# Designing a nanobody against a DUF4440 domain protein

The target is a DUF4440 domain-containing protein from Cystobacterineae.

Target sequence: MVEDFHKRIRWKDFRGAARHLVPERREAFLRARAELHDERDLTISDFEVLDAQLTADGMRAFVTTRLQWMRLPSPSEQTATVTEEYLYVQQEKTWQLERMLDGPFAGELP

Starting nanobody, numbered sequentially along the chain: QVQLQESGGGLVQAGGSLRLSCAASGSSISGLVVGWYRQAPGKQREFVAISLVGGTIYAGSVKGRFTISRDNAKNTVYLQMNSLEPEDTAVYYCNVRAGRGEYWGQGTQVTVSA

Every structure and every effect on binding described here is a model's prediction, plausible perhaps, but never measured.

## CDR3 and the CDR2 patch

What does R100H do to the nanobody's CDR3, where the arginine only grazes the target's A56?

Computed binding stays about level, and the starting design remains the running best. The histidine makes no lasting contact with the target, so the arginine's charge and reach probably add little here.

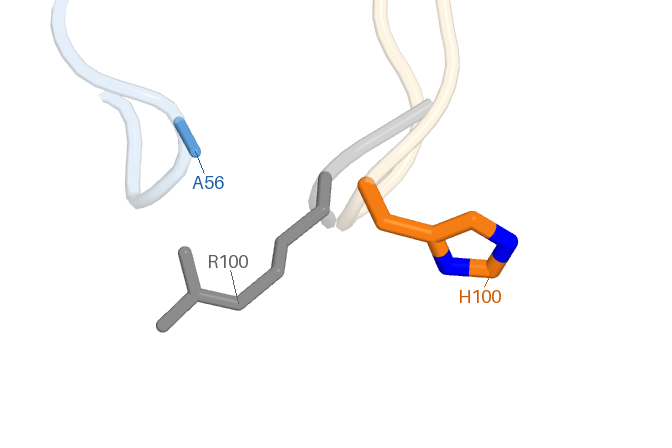
R100H near the target's A56, with the old side chain in gray, the new one in orange and target residues in blue. Only one of the repeated predictions is pictured each time, with dashes for its possible hydrogen bonds; some don't hold up in repeat predictions, and the text doesn't count them.

In CDR2, the binder's L52 rests against the target's L54 and W95. How does L52V fare?

Computed binding goes down, and the model no longer places the nanobody reliably. Valine is still hydrophobic, but it is shorter and branches close to the backbone, so it may fill this space less well.

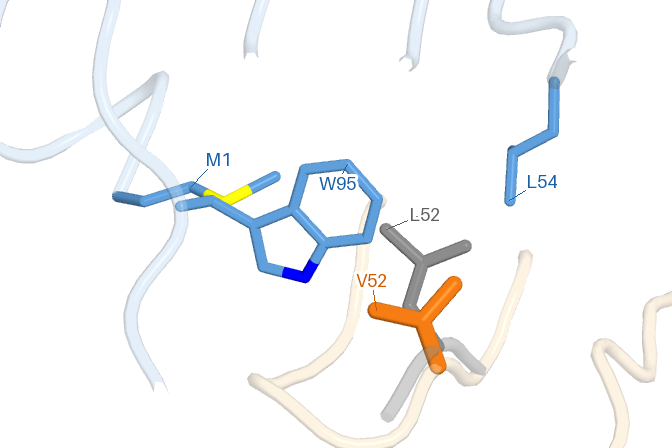
L52V laid onto the earlier pose, with the target's M1, L54 and W95.

What about L52D, at the same spot against the target's L54 and W95?

This change is expected to hurt badly, and no trustworthy pose emerges. A carboxylate pressed against leucine and tryptophan would give up water without finding a charged partner, which is the likely cost.

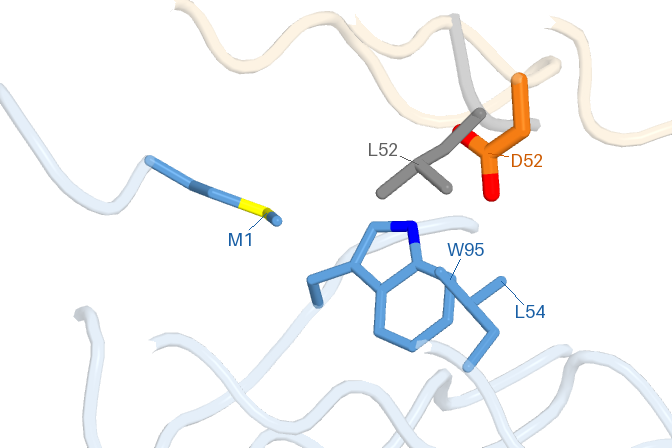
L52D laid onto the earlier pose, with the target's M1, L54 and W95.

The binder's V53 leans on the target's Y88 and makes a backbone hydrogen bond to its W95. What follows from V53S?

The calculation disfavors it and leaves the pose uncertain. Serine can offer the same backbone bond, so the loss more likely comes from removing valine's nonpolar surface or loosening the loop.

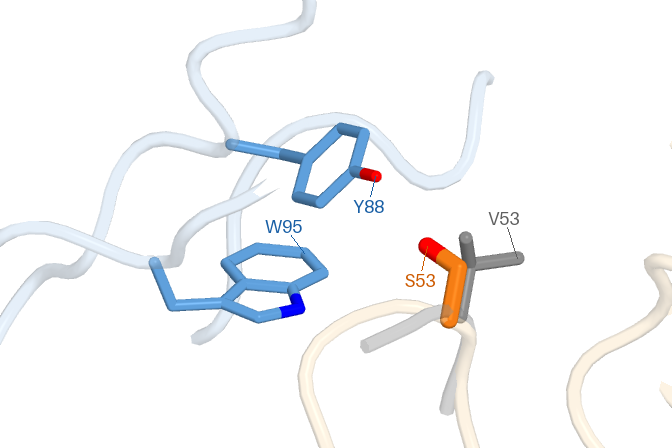
V53S laid onto the earlier pose, with the target's Y88 and W95.

Back in CDR3, G99 lightly brushes the target's A56. What is the effect of G99V?

It is computed to be unfavorable, with no dependable placement of the binder. So faint a contact explains little, but glycine allows backbone turns that valine resists, and the loop may need one.

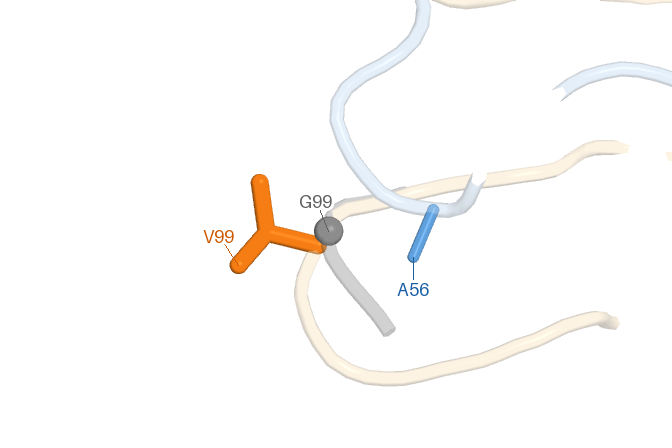
G99V laid onto the earlier pose, with the target's A56.

The binder's I57 sits against the target's M1 and A52, while its R97 just reaches the target's Q53 and L54. How does I57V/R97Y turn out?

Computed binding drops sharply, and the model cannot settle on a pose. Trimming the isoleucine could weaken a hydrophobic contact, and the tyrosine ring could crowd the interface, but this round cannot separate the two.

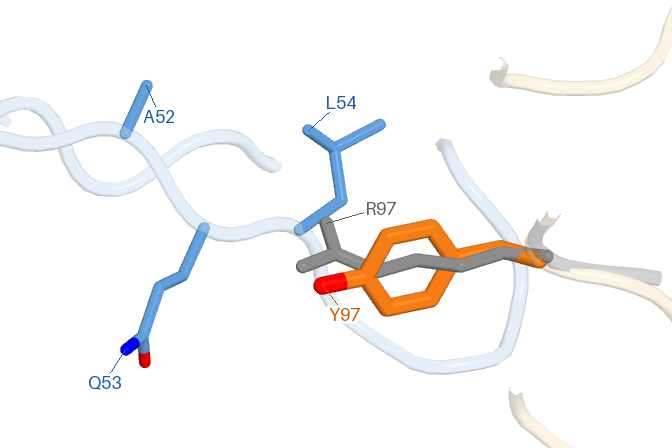
R97Y, from I57V/R97Y, laid onto the earlier pose, with the target's A52, Q53 and L54.

What happens when L52H puts a ring in place of the leucine that meets the target's L54 and W95?

Computed binding is about unchanged, and the starting design is still the running best. The nanobody docks differently, however, with H52 against the target's F62. The tie therefore seems to reflect an alternative arrangement and does not show that histidine suits the original patch.

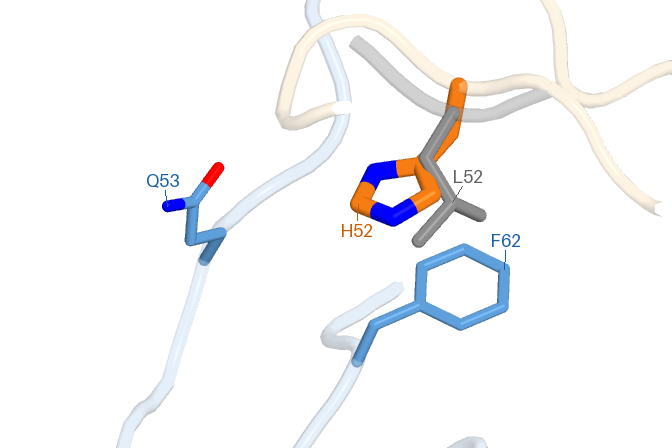
L52H with the old binder laid onto the new pose, beside the target's Q53 and F62.

## Around the target's L54 and A56

In CDR1, the binder's V33 lies against the target's L54. What does V33I bring?

The calculation has no real preference, so the change is not kept. Isoleucine holds on to the target's L54 and also reaches its G58. There appears to be room for the extra carbon, but little reward for it.

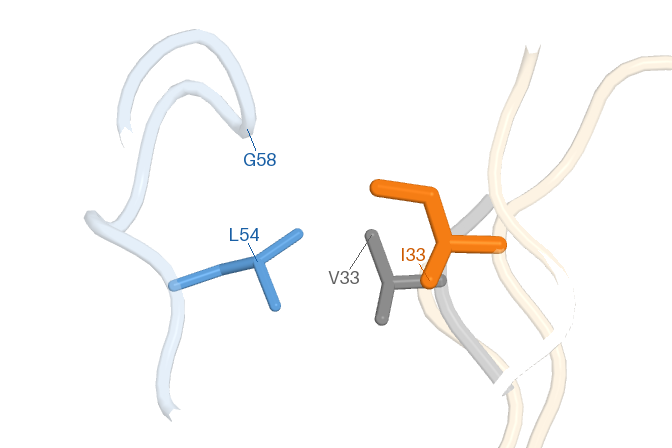
V33I with the target's L54 and G58.

How does R97V play out, given that the arginine only skims the target's Q53 and L54?

Computed binding goes up, and this design becomes the running best. V97 settles against the target's A56. A compact nonpolar side chain probably suits that small alanine better than a long, charged one that makes little contact.

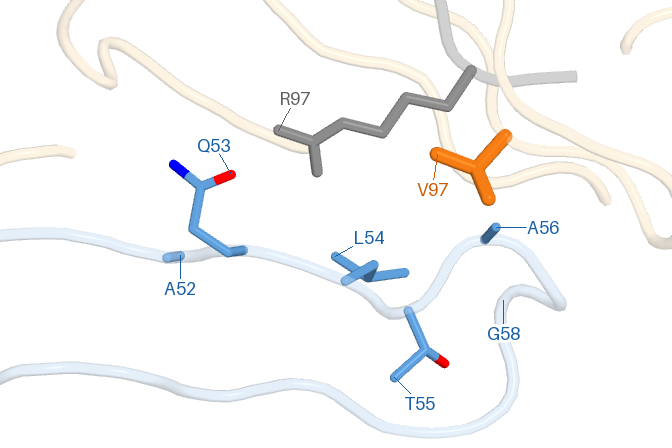
R97V with the target's A52, Q53, L54, T55, A56 and G58.

With V97 carried forward, what comes of G101R, at a CDR3 glycine in slight contact with the target's A56?

The change is expected to hurt. The arginine also only grazes the target's A56, though the binder's L52 gains contact with the target's L54 and its R100 with A56. These gains do not explain the decline, which may come from losing glycine's backbone freedom.

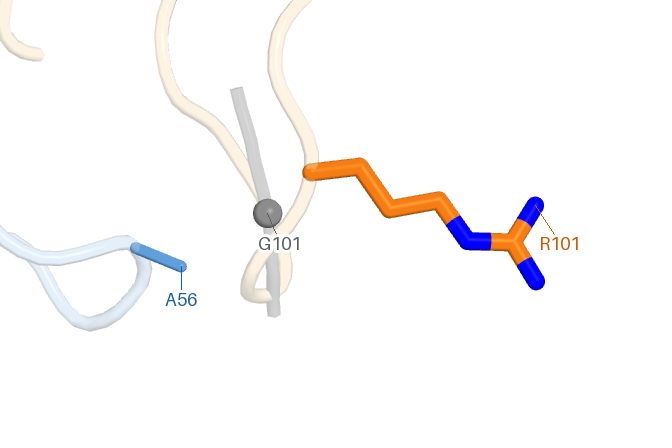
G101R with the target's A56.

## Along CDR2

In the running best, the binder's L52 contacts the target's M1 and W95. Where does L52S lead?

It is computed to be strongly unfavorable, and the pose becomes unreliable. A small polar serine would leave these nonpolar side chains uncovered. As with valine and aspartate, the original arrangement seems to depend on both leucine's size and its hydrophobic character.

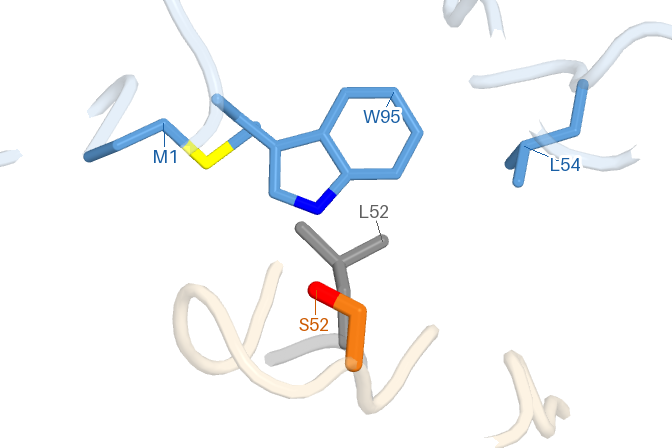
L52S laid onto the earlier pose, with the target's M1, L54 and W95.

The binder's G54 has no persistent target contact, and its G101 is only just in touch with the target's A56. What does G54D/G101R do?

Computed binding falls steeply, with no credible pose. G101R alone was a milder setback, so G54D probably adds harm of its own, perhaps by straining the CDR2 turn.

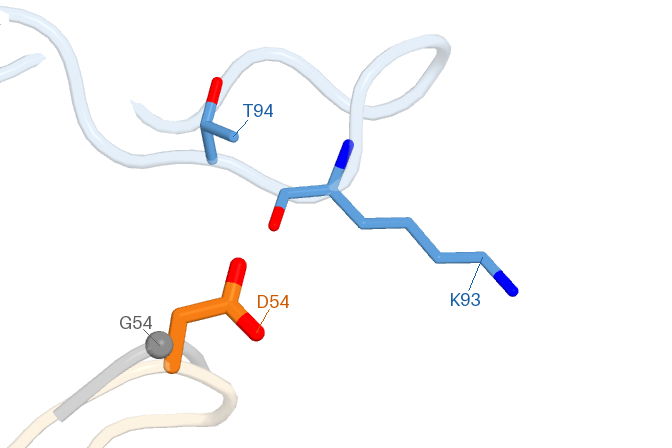
G54D, from G54D/G101R, laid onto the earlier pose, with the target's K93 and T94.

What is the result of Y58R, where the binder's tyrosine makes glancing contact with the target's V49?

The calculation strongly disfavors it and cannot place the binder with confidence. The light contact hardly accounts for so large an effect. The ring may instead support the nanobody's own structure between I57 and G60, both of which meet the target.

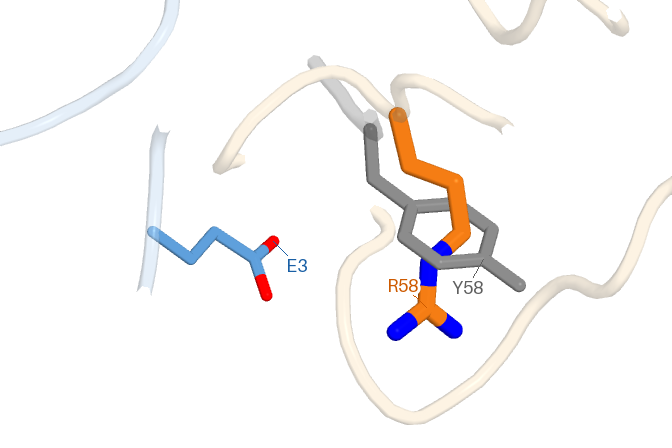
Y58R with the target's E3.

And Y58H/A98E, which replaces that tyrosine near the target's V49 along with a CDR3 alanine that brushes the target's A56 and D57?

The pair is expected to hurt a great deal, and the pose is again in doubt. Histidine may not supply the tyrosine's support, and the glutamate may be repelled by the target's D57. Either or both could be responsible.

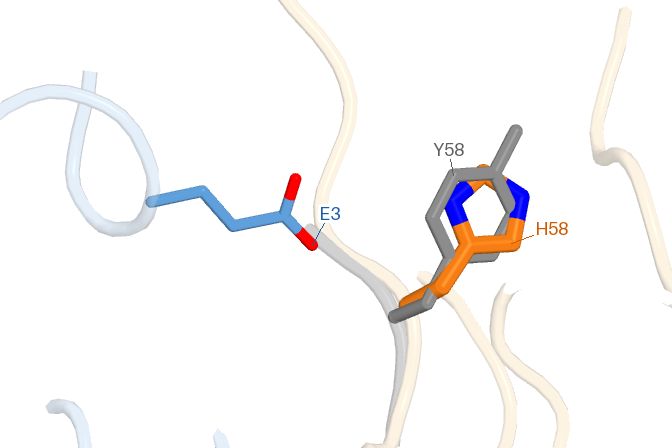
Y58H, from Y58H/A98E, with the target's E3.

## CDR1, CDR3 and the neighboring CDR2 contacts

The binder's V33 rests on the target's L54, and its V97 on the target's A56. How does V33G/V97Y compare with the running best?

Computed binding goes down. The nanobody moves to a different pose, in which Y97 lies against the target's R60, F62 and E85 while G33 just reaches its T55. Both designs containing Y97 fare poorly, hinting that the ring is too bulky for the original site, though neither tests it alone.

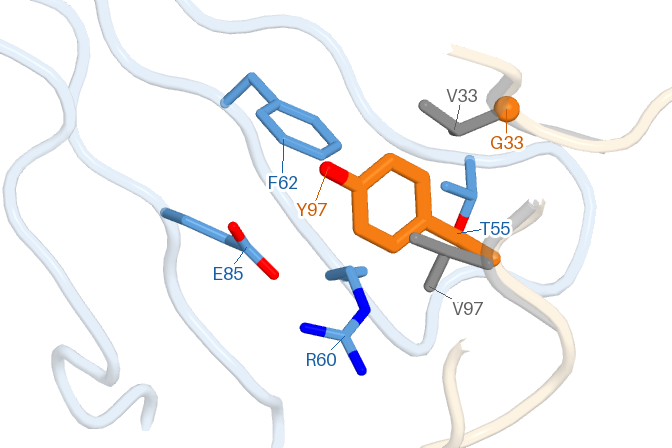
V33G/V97Y with the old binder laid onto the new pose, beside the target's T55, R60, F62 and E85.

What about V33G/R100H, which removes the same valine from the target's L54 and replaces an arginine that now has no stable target contact?

The calculation favors this pair, and both changes join V97 in the running best. G33 only grazes the target's L54, and H100 has no lasting contact. The binder's L52 trades the target's M1 for L54, perhaps using space the valine has vacated. R100H was neutral earlier, which points toward V33G, but neither change is tested alone on this background.

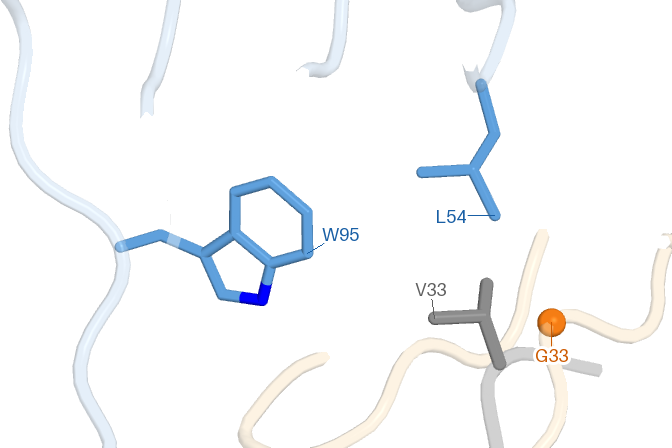
V33G, from V33G/R100H, with the target's L54 and W95.

Now that the binder's L52 lies against the target's L54 and W95 again, how does L52V fare in this setting?

Once more it is computed to be unfavorable. This time the pose holds, and valine touches the same residues. The binder's V53 gains contact with the target's W95, while its I57 loses the target's V2. The shorter side chain probably fits less snugly and shifts the loop around it.

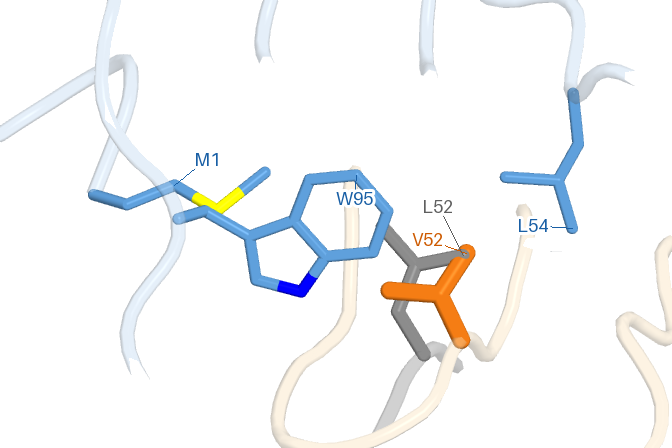
L52V with the target's M1, L54 and W95.

The binder's L32, in CDR1, makes no regular contact with the target. What does L32G do?

Computed binding rises, and G32 is carried into the running best. The glycine does not engage the target either, but the binder's G101 gains a backbone-to-backbone hydrogen bond with the target's A56. Meanwhile the binder's V53 lets go of the target's Y88, and its I57 of the target's M1. The benefit is presumably indirect, with a less bulky CDR1 letting CDR3 settle closer.

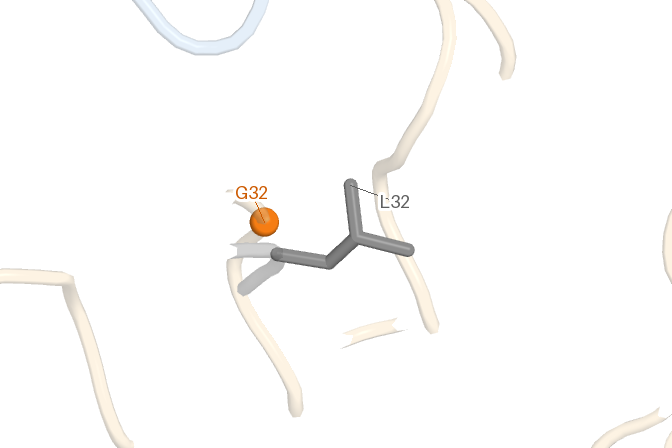
L32G, with no target residue close enough to be drawn.

In CDR3, E102 lightly touches the target's L54 and A56. What is the effect of E102P?

It is expected to hurt, and E102 stays. The proline has no sustained target contact, and the bond between the binder's G101 and the target's A56 disappears, although the contacts with the target's Y88 and M1 return. Proline's rigid ring probably bends the neighboring backbone away from the geometry that bond needs.

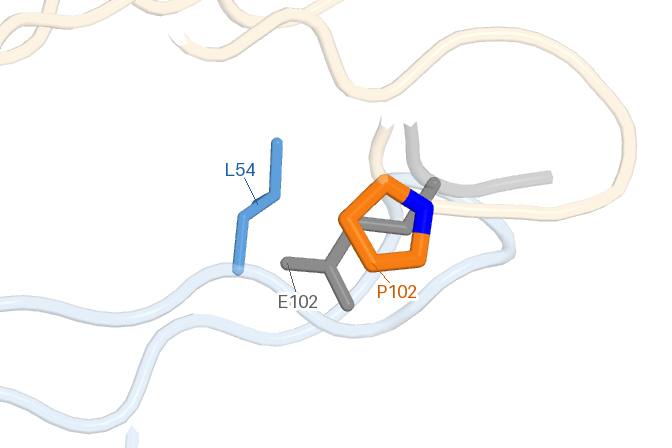
E102P with the target's L54.

## What this target wants from a binder

Which design comes out on top?

It is the one carrying L32G/V33G/R97V/R100H. Its computed binding is far above that of the starting nanobody, and its interface is predicted with confidence.

Final sequence: QVQLQESGGGLVQAGGSLRLSCAASGSSISGGGVGWYRQAPGKQREFVAISLVGGTIYAGSVKGRFTISRDNAKNTVYLQMNSLEPEDTAVYYCNVVAGHGEYWGQGTQVTVSA

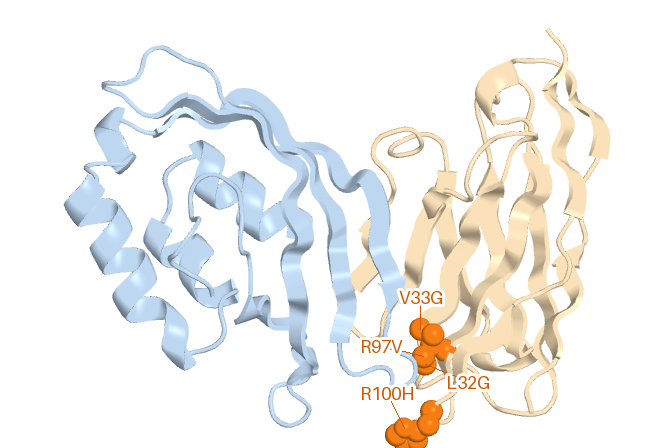
The whole final complex, with the target in pale blue, the binder in pale orange and the side chains that differ from the start as orange spheres.

Which positions carry the interface?

The predictions favor a largely nonpolar surface, anchored by backbone hydrogen bonds, along the target's stretch from V49 to A56 and at its W95. In CDR2, they favor leucine at 52 against the target's L54 and W95, and valine at 53, whose backbone bonds to W95. The binder's I57 covers the target's V2, V49 and A52. In CDR3, they favor a compact hydrophobic valine at 97 against the target's L54 and A56, and glycine at 101 for the backbone bond to A56.

The framework contributes too, although these positions were never varied. The binder's F47 lies over the target's V49, D51 and A52, and its Y37 hydrogen-bonds to the backbone of A52. Its G60 pairs backbone to backbone with the target's V49, and its K63 forms a salt bridge with the target's E3.

What should be kept small, and what avoided?

The predictions favor glycine at binder position 32, and probably at 33, where less bulk seems to let other contacts form. They disfavor valine, serine or aspartate at 52, serine at 53, valine at 99, arginine at 101 and proline at 102. Tyrosine at 97, aspartate at 54 and glutamate at 98 are suspect, though seen only in combinations. The calculation also favors keeping the binder's Y58, a reminder that a residue can matter greatly while making little contact with the target.